# Antibody Fv against the molybdopterin synthase sulfur carrier subunit

The target is the molybdopterin synthase sulfur carrier subunit from Gammaproteobacteria.

Target sequence: MTVKIVFFANLREALGVDSVDLQVSGSSSVSTLISQLAKRYSSEWLELLTAENIRIAVNHEMINEDAVVVDGDEVAFFPPVTGG

Starting Fv, numbered sequentially along each chain: VH: EVQLVESGGGLVQPGGSLRLSCAASGFTGSSYYMHWVRQAPGKGLEWVASIKVNRGSTYYADSVKGRFTISADTSKNTAYLQMNSLRAEDTAVYYCARSDGIEDFYWGQGTLVTVSS VL: DIQMTQSPSSLSASVGDRVTITCRASQRFSVRGFQAWYQQKPGKAPKLLIYSADLLESGVPSRFSGSRSGTDFTLTISSLQPEDFATYYCQQSTPNFQFTFGQGTKVEIK

Structure prediction before any mutation:
Amino acid sequence: MTVKIVFFANLREALGVDSVDLQVSGSSSVSTLISQLAKRYSSEWLELLTAENIRIAVNHEMINEDAVVVDGDEVAFFPPVTGG
Amino acid sequence: EVQLVESGGGLVQPGGSLRLSCAASGFTGSSYYMHWVRQAPGKGLEWVASIKVNRGSTYYADSVKGRFTISADTSKNTAYLQMNSLRAEDTAVYYCARSDGIEDFYWGQGTLVTVSS
Amino acid sequence: DIQMTQSPSSLSASVGDRVTITCRASQRFSVRGFQAWYQQKPGKAPKLLIYSADLLESGVPSRFSGSRSGTDFTLTISSLQPEDFATYYCQQSTPNFQFTFGQGTKVEIK
């Protein structure tokens, strides 16, 4: 299963990529994707993607709680309003 | 292989002080977290303190705030726990742990701290 | 803080049994909430089994699995082995370094 993860604004520069494709088994959650990214890259990915007031969308809909993701879903991360 | 070795445990009187050390080896990378978690005899796990090693930010459980200080010396790959004003309820095995994320703890074997008259 | 309540507190099982341990969170996790399972044998340090609710740690046997449904987190051992008799802890964690462990579940030989 593949989930596409997209980064917007200054997150692209901070992470050094615009997007990643992440393999997941079965259904997963947004928090699980963040954990996988942190272990794949570094704890700085955890810190950037879980920063205070970061905004997250699944398939173009903003979420406030952890959400289930499935094959073909797109998860987008937007930086905090304060830039950091 | 990652290895963590705690030292500095022992018997101390109430009100006393003790400093624990956690020497790390087998690690690469500069951005990670160190933690202290304790386990009283026959009891469960209780988080005590954490540090973001490359940033120096520190975090404490309410039960130890003001009495315990976590620190790290990256040149020695060592974390420390300074324990002051010790109480009988601080008696426990103290584990150090490292994580790259927030929930993926890699544990040492622990050092026993006994606080008793 | 999110409280984590494990059930059962202890269980007895035979080698080959399917074992299920449940951990219930006092409220739903946000996207910043993380859950893990640890195994601890007597006199030994805890060992990571499952991180982020359902991801198997490297080197952990595939008979271990984790799952999540709402506020319930489950650790399953599909076919219990002699080396699996231990105490199991669930953990909740946040990037603000708020950590809560469940009280533990002791798995004993029948």
């Amino acid at each position: 299963m593949t989930v596409k993860i997209v980064f917007f604004a200054n997150l692209r520069e901070a992470l050094g990529v615009d997007s990643v494709d992440l393999q997941v088994s079965g259904s997963s959650s947004v928090s699980t994707l963040i954990s996988q990214l942190a272990k794949r890259y570094s704890s700085e990915w955890l810190e950037l993607l879980t920063a205070e007031n970061i905004r997250i969308a699944v398939n173009h809909e903003m979420i406030n709680e952890d959400a289930v993701v499935v094959d073909g879903d797109e998860v987008a991360f937007f930086p905090p309003v304060t830039g950091g | 292989e990652v290895q963590l070795v705690e030292s500095g445990g022992g018997l101390v009187q109430p009100g006393g002080s003790l400093r624990l050390s956690c020497a790390a080896s087998g690690f690469t990378g500069s951005s990670y977290y160190m933690h202290w978690v304790r386990q009283a005899p026959g009891k469960g796990l209780e988080w005590v303190a954490s540090i973001k090693v490359n940033r120096g930010s520190t975090y404490y459980a309410d039960s130890v705030k003001g009495r315990f200080t976590i620190s790290a010396d990256t040149s020695k790959n060592t974390a420390y726990l300074q324990m002051n004003s010790l109480r009988a309820e601080d008696t426990a095995v103290y584990y150090c742990a490292r994580s790259d994320g927030i929930e993926d703890f890699y544990w040492g074997q622990g050092t026993l701290v006994t606080v008793s008259s | 803080d999110i409280q984590m309540t494990q059930s059962p507190s202890s269980l007895s099982a035979s080698v080959g049994d399917r074992v299920t341990i449940t951990c219930r969170a006092s409220q739903r996790f946000s996207v910043r909430g993380f859950q893990a399972w640890y195994q601890q044998k007597p006199g030994k340090a805890p060992k990571l089994l499952i991180y982020s609710a359902d991801l198997l740690e490297s080197g952990v046997p595939s008979r271990f699995s984790g799952s999540r449904s709402g506020t319930d987190f489950t650790l399953t051992i599909s076919s219990l082995q002699p080396e699996d008799f231990a105490t199991y802890y669930c953990q909740q964690s946040t990037p603000n370094f708020q950590f809560t462990f469940g009280q533990g579940t002791k798995v004993e030989i029948k």

All structures and binding effects described here are computed predictions, not measurements.

## CDR loops around target L46 and T50

With VH Y32→T and VL P95→A installed, the Fv is predicted to be a better binder. VH 32 gives up a marginal contact with target S43, while VL A95 rests on target T50 as the proline did. Elsewhere, VH I102 meets target L46 and VL D54 hydrogen-bonds to target S27, though VL R28 loses its salt bridge to target E65. The benefit may be indirect, and neither mutation can be credited alone. This mutant becomes the parent.

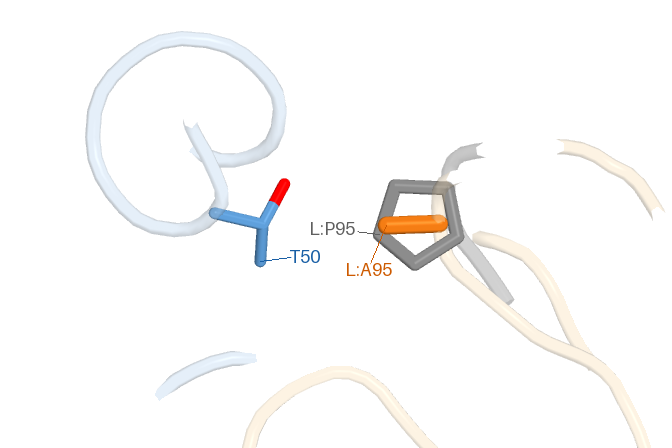
VL P95→A beside target T50, with the old side chain gray, the new one orange and the target blue. Each close-up shows one of several predicted models, with close polar atoms joined by dashes; only those that persist from model to model count as bonds in the text.

Under VL R32→T and VL L55→N, the modelled interaction is disfavoured. In the parent, VL R32 lies against target T50 and hydrogen-bonds to the backbone of target T50 and A51, while VL L55 covers target T32 and Q36. The mutant cannot be placed reliably, so loss of these contacts is only a plausible cause. The parent stays.

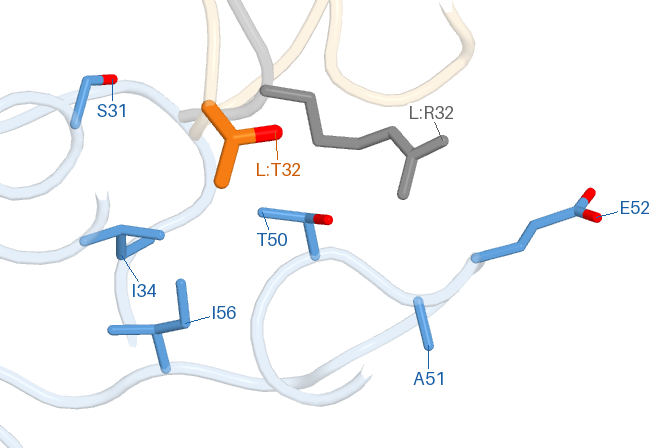
VL R32→T near target T50, A51 and E52.

VH I102→L is expected to leave affinity about the same. Either side chain sits on target L46, and nearby contacts are both gained and lost. The two similar hydrophobic residues appear interchangeable here, and isoleucine is kept.

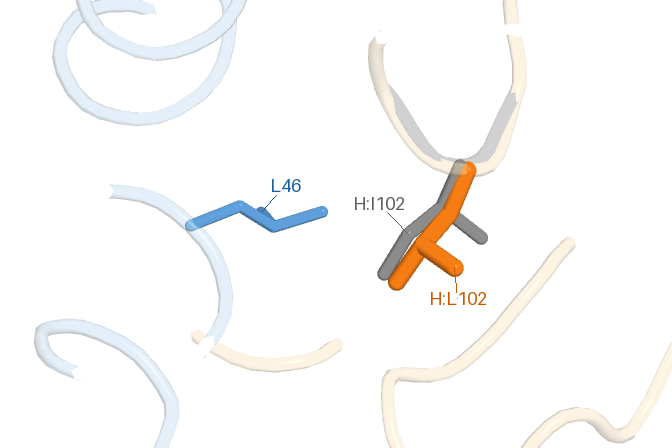
VH I102→L beside target L46.

## CDR-L2 and the surface around target T32

With VL F29→Y and VL S52→N, the Fv is predicted to be a far poorer binder. VL F29 only grazes target D66, but VL S52 fits closely against target T32, hydrogen-bonding to it and to target S35. No dependable pose emerges for the mutant. Asparagine may be too large for this spot, although the tyrosine could also contribute. Both are dropped.

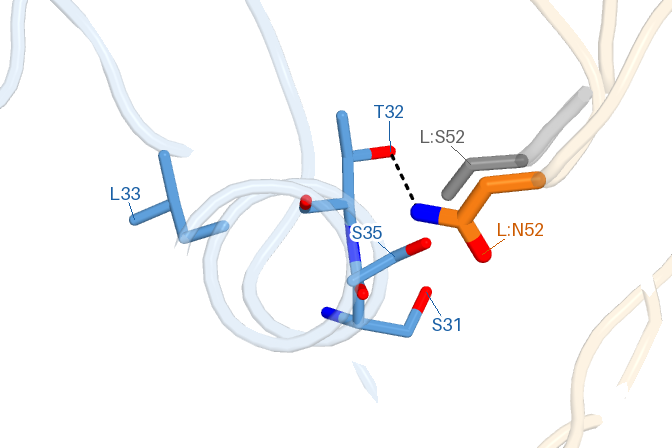
VL S52→N among target S31, T32, L33 and S35.

Under VL D54→I, the computed interaction is strongly favoured. The aspartate offers a hydrogen bond to target S27, whereas isoleucine lies across target S27, S28 and T32. VL F29 also gains a backbone hydrogen bond with target D66. Serine and threonine have carbon surfaces as well as hydroxyls, and a branched hydrophobic residue probably covers them without the cost of burying a charge. This mutant is the new parent.

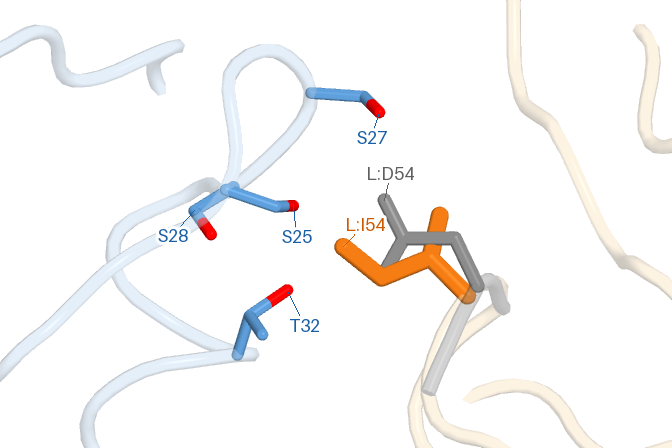
VL D54→I beside target S27, S28 and T32.

## The VH loops along target S43 to T50

VH K52→D is expected to lower affinity sharply. The lysine makes only slight contact with target E47, yet the mutant has no convincing bound arrangement. A likely reason is repulsion between the new carboxylate and that glutamate, since charges act without close packing. The parent keeps its lysine.

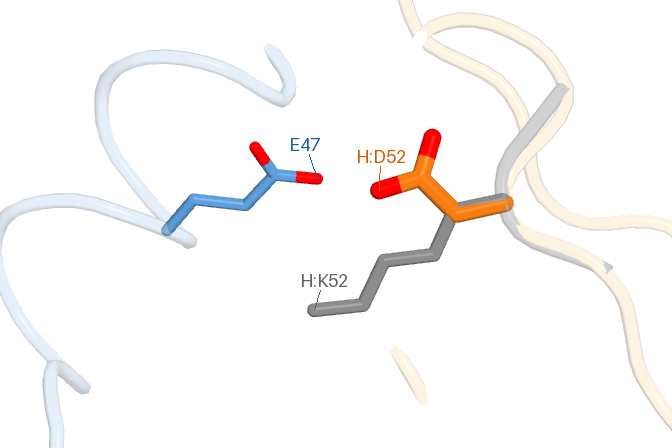
VH K52→D near target E47, with the mutant laid onto the parent's pose.

With VH I102→Y installed, the Fv is predicted to bind better. Tyrosine keeps the contact with target L46 and extends to target T50, where it both packs and forms a hydrogen bond. VL F34 also gains contact with that threonine. The longer reach and hydroxyl seem to outweigh the packing lost by VH Y33 and VH D104, and the mutation is carried forward.

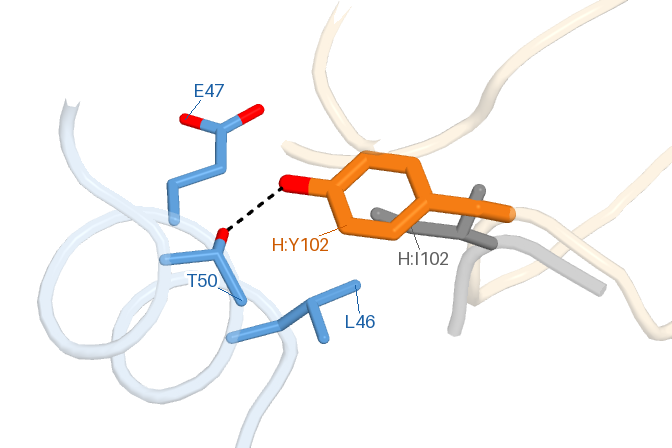
VH I102→Y beside target L46, E47 and T50.

Under VH Y102→R and VL G33→D, the modelled interaction is strongly disfavoured. Arginine still touches target L46 and hydrogen-bonds to target T50, but lacks the ring's packing on that threonine. VL 33 only skims target S31 in either form. Lost packing or poorly compensated new charges could be responsible, and the parent is unchanged.

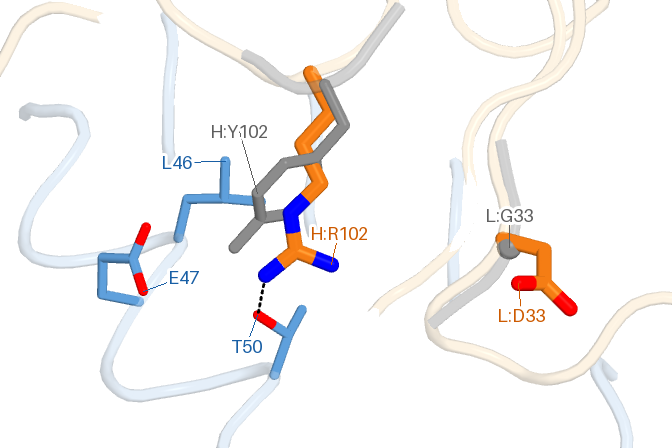
VH Y102→R and VL G33→D, shown with target L46, E47 and T50.

VH S31→D is expected to leave affinity intact. Aspartate hydrogen-bonds to target S43 just as serine does, which may explain the tolerance. VH Y33 and VH D104 recover some packing without a clear benefit, so the mutation is not adopted.

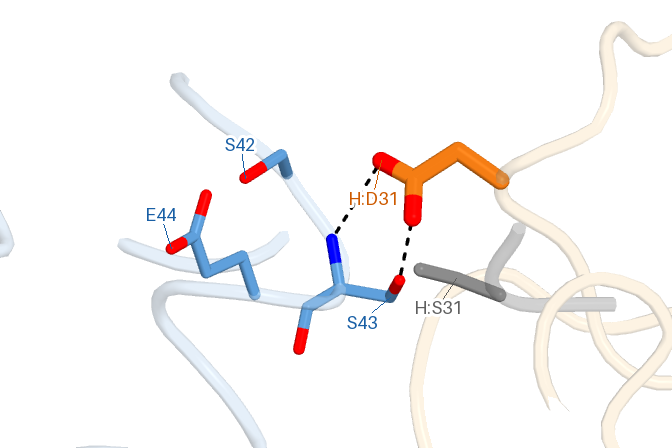
VH S31→D beside target S42, S43 and E44.

## VL and VH contacts along the target helices

With VL R32→Y and VL L55→F, the Fv is predicted to be a much weaker binder. The tyrosine trades arginine's contact with target E52 for target I34 and I56, and its hydrogen bond goes to the backbone of target L49 instead of T50. Phenylalanine covers target T32 and Q36 as leucine does. Meanwhile, VL F29, V31 and I54 lose contact with target D66, V30 and S28, respectively, suggesting that the rings displace their neighbours. The parent stays.

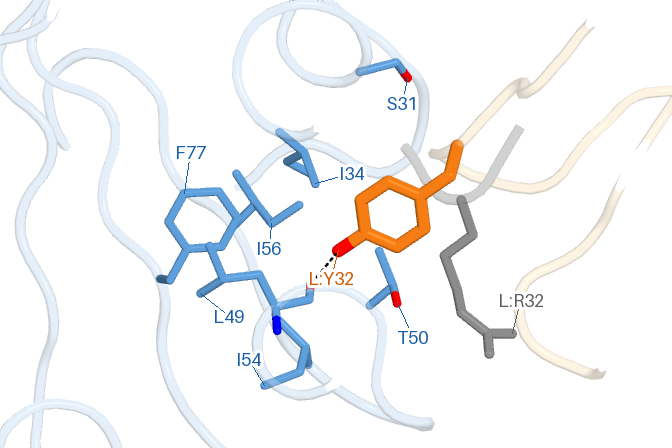
VL R32→Y among target I34, L49, T50 and I56.

Under VH K52→R, the computed interaction is essentially unaffected. Arginine turns a glancing contact with target E47 into a salt bridge, and VH T32 picks up target S43. Together with the aspartate result, this suggests that avoiding negative charge matters more than which basic residue is present. Lysine is retained.

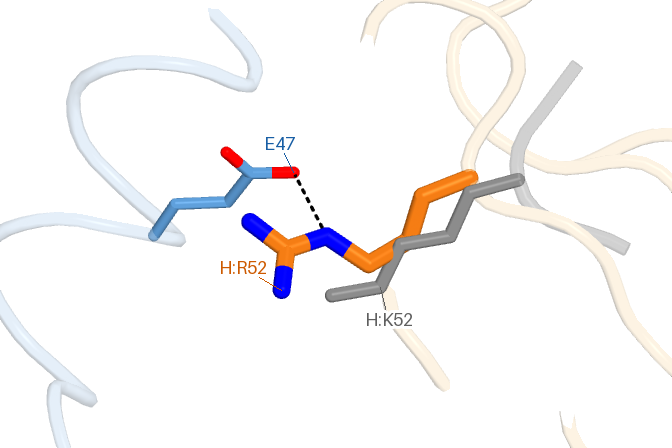
VH K52→R beside target E47.

VH Y33→R is expected to make little difference to affinity. Tyrosine lies against target E47 and hydrogen-bonds to it, whereas arginine forms a salt bridge. VL R68 also loses a hydrogen bond to target S29. One way of engaging the glutamate seems roughly as good as the other, and the parent keeps tyrosine.

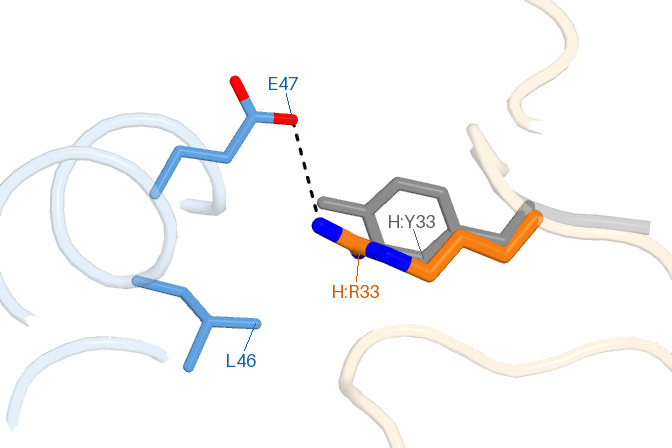
VH Y33→R beside target L46 and E47.

With VL Y51→H and VL S52→K installed, predicted binding is far worse. In the parent, VL Y51 leans on target K39, and VL S52 hydrogen-bonds to target T32 and S35. The mutant's position is uncertain, so its contacts offer no explanation. Crowding at VL 52 would fit both this lysine and the earlier asparagine, but neither is tested alone. The pair is dropped.

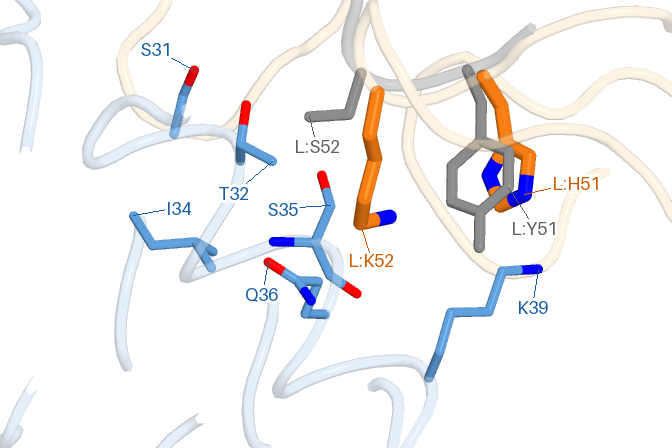
VL Y51→H and VL S52→K laid onto the parent's pose, near target T32, S35 and K39.

Under VH Y102→V and VL L55→D, the modelled interaction is heavily disfavoured. Valine reaches target L46 but not T50. Aspartate hydrogen-bonds to target Q36 but gives up leucine's packing on target T32 and Q36, and CDR-L1 loses contacts too. Reduced nonpolar coverage at either site could explain the decline. The parent stands.

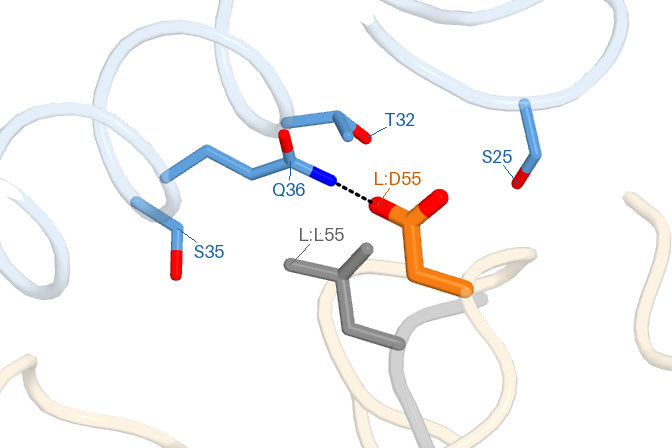
VL L55→D near target T32, S35 and Q36.

VH Y102→H with VL L55→N is expected to lower affinity greatly. The pair replaces the tyrosine on target L46 and T50 and the leucine on target T32 and Q36, and no trustworthy complex results. The more polar replacements may cover these patches poorly, though their separate effects are unknown. Neither is kept.

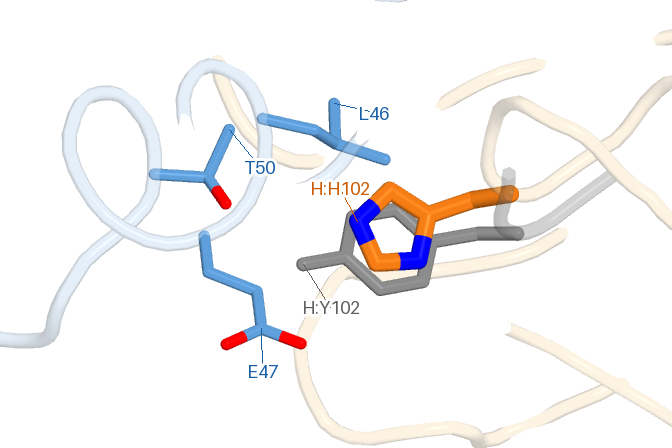
VH Y102→H near target L46, E47 and T50.

## CDR-H1, CDR-L1 and CDR-L2 contacts

With VH S31→M and VL R32→D, the Fv is predicted to be an equivalent binder. Methionine loses the hydrogen bond to target S43 and finds no lasting partner. Aspartate still touches target T50, but lacks arginine's hydrogen bond to that backbone and its contact with target E52. These interactions appear dispensable, which cautions against blaming VL 32 alone for earlier declines. The parent is retained.

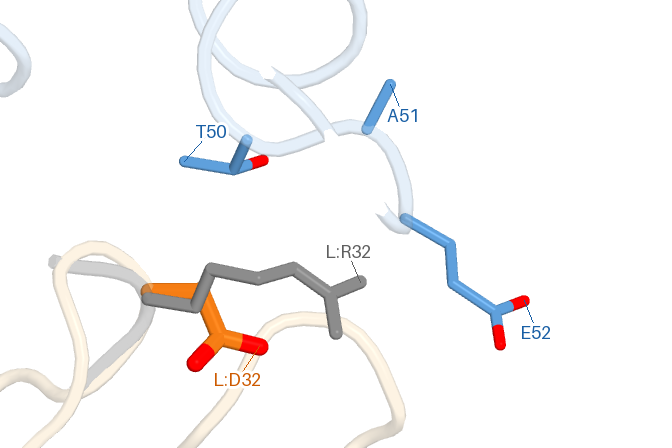
VL R32→D beside target T50, A51 and E52.

Under VL G33→T and VL S52→G, the computed interaction is favoured. VL 33 still only brushes target S31. Glycine at VL 52 keeps the backbone hydrogen bond to target T32 and loses serine's bond to target S35. These local contacts do not explain the gain. A small shift in seating might, since VH Y33 regains target S43 and L46 and VH D100 meets target K39. Both mutations pass into the parent.

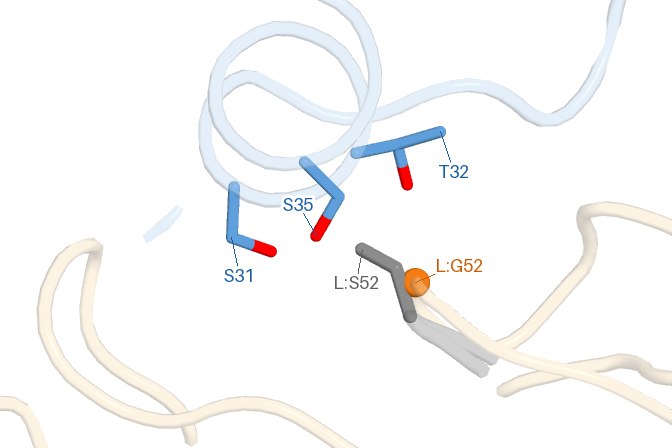
VL S52→G beside target S31, T32 and S35.

VL R32→I with VL I54→E is expected to lower affinity. The new isoleucine abandons the bonds to target T50 and E52 and settles against target V30, S31, I34 and D66, while VL R28, F29 and V31 lose contacts. Glutamate hydrogen-bonds to target T32 and the backbone of target S28, but no longer packs against target S27 and S28. A disturbed CDR-L1 or the return of an acid to VL 54 could be the cause. Neither mutation is kept.

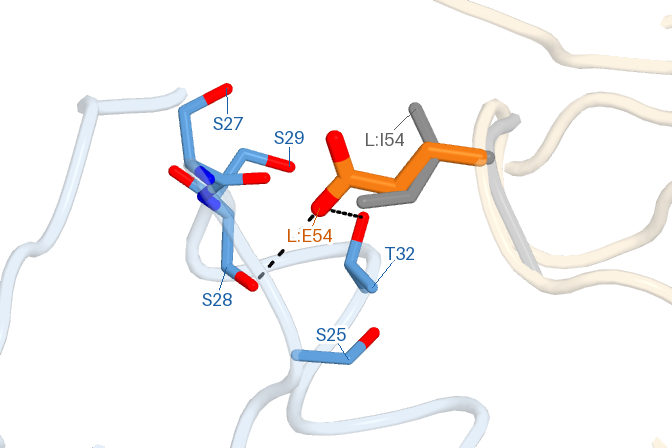
VL I54→E near target S27, S28 and T32.

## What the target wants from a binder

The best design overall carries VH Y32→T and I102→Y, with VL G33→T, S52→G, D54→I and P95→A. It is predicted to bind far better than the starting Fv, and its interface is modelled with confidence.

Final Fv: VH: EVQLVESGGGLVQPGGSLRLSCAASGFTGSSTYMHWVRQAPGKGLEWVASIKVNRGSTYYADSVKGRFTISADTSKNTAYLQMNSLRAEDTAVYYCARSDGYEDFYWGQGTLVTVSS VL: DIQMTQSPSSLSASVGDRVTITCRASQRFSVRTFQAWYQQKPGKAPKLLIYGAILLESGVPSRFSGSRSGTDFTLTISSLQPEDFATYYCQQSTANFQFTFGQGTKVEIK

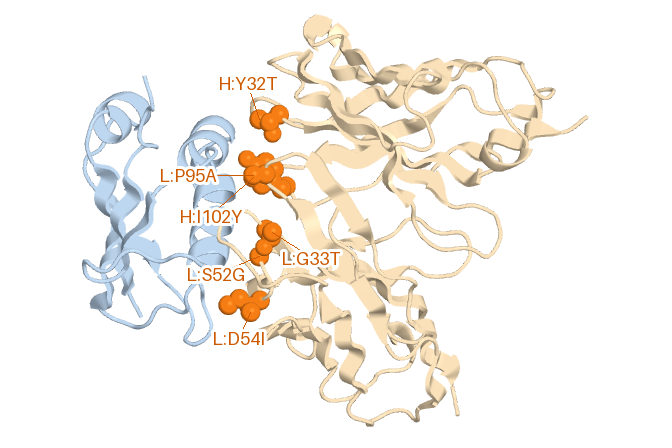
The final complex, with the target pale blue, the Fv pale orange and side chains that differ from the start as orange spheres.

The predictions most clearly favour a branched hydrophobic residue at VL 54, over target S27, S28 and T32, and tyrosine at VH 102, spanning target L46 and T50. Each is supported by a single mutation. Paired mutations also point to leucine at VL 55 and a very small residue at VL 52, whose backbone bonds to target T32.

Complementary charges surround this packing. Target E47 is met by VH K52, R55 and Y33, with arginine tolerated at VH 52 or 33. In the final model, target K39 pairs with VH D100 and D104, target E65 and D66 pair with VL R28 and R68, and VL V31 and F34 add hydrophobic contact, although none of these positions is tested by mutation.

The predictions argue against acidic residues at VH 52 and VL 54 and, less directly, against enlarging VL 52 or replacing VL L55 or VH Y102. VH 31 is tolerant. VL 32 accepts aspartate in one pair, but mutants with tyrosine or isoleucine there lose neighbouring CDR-L1 contacts and fare worse. An added hydrogen bond or salt bridge does not by itself ensure better predicted binding, and the clearest gains come with broader side-chain packing.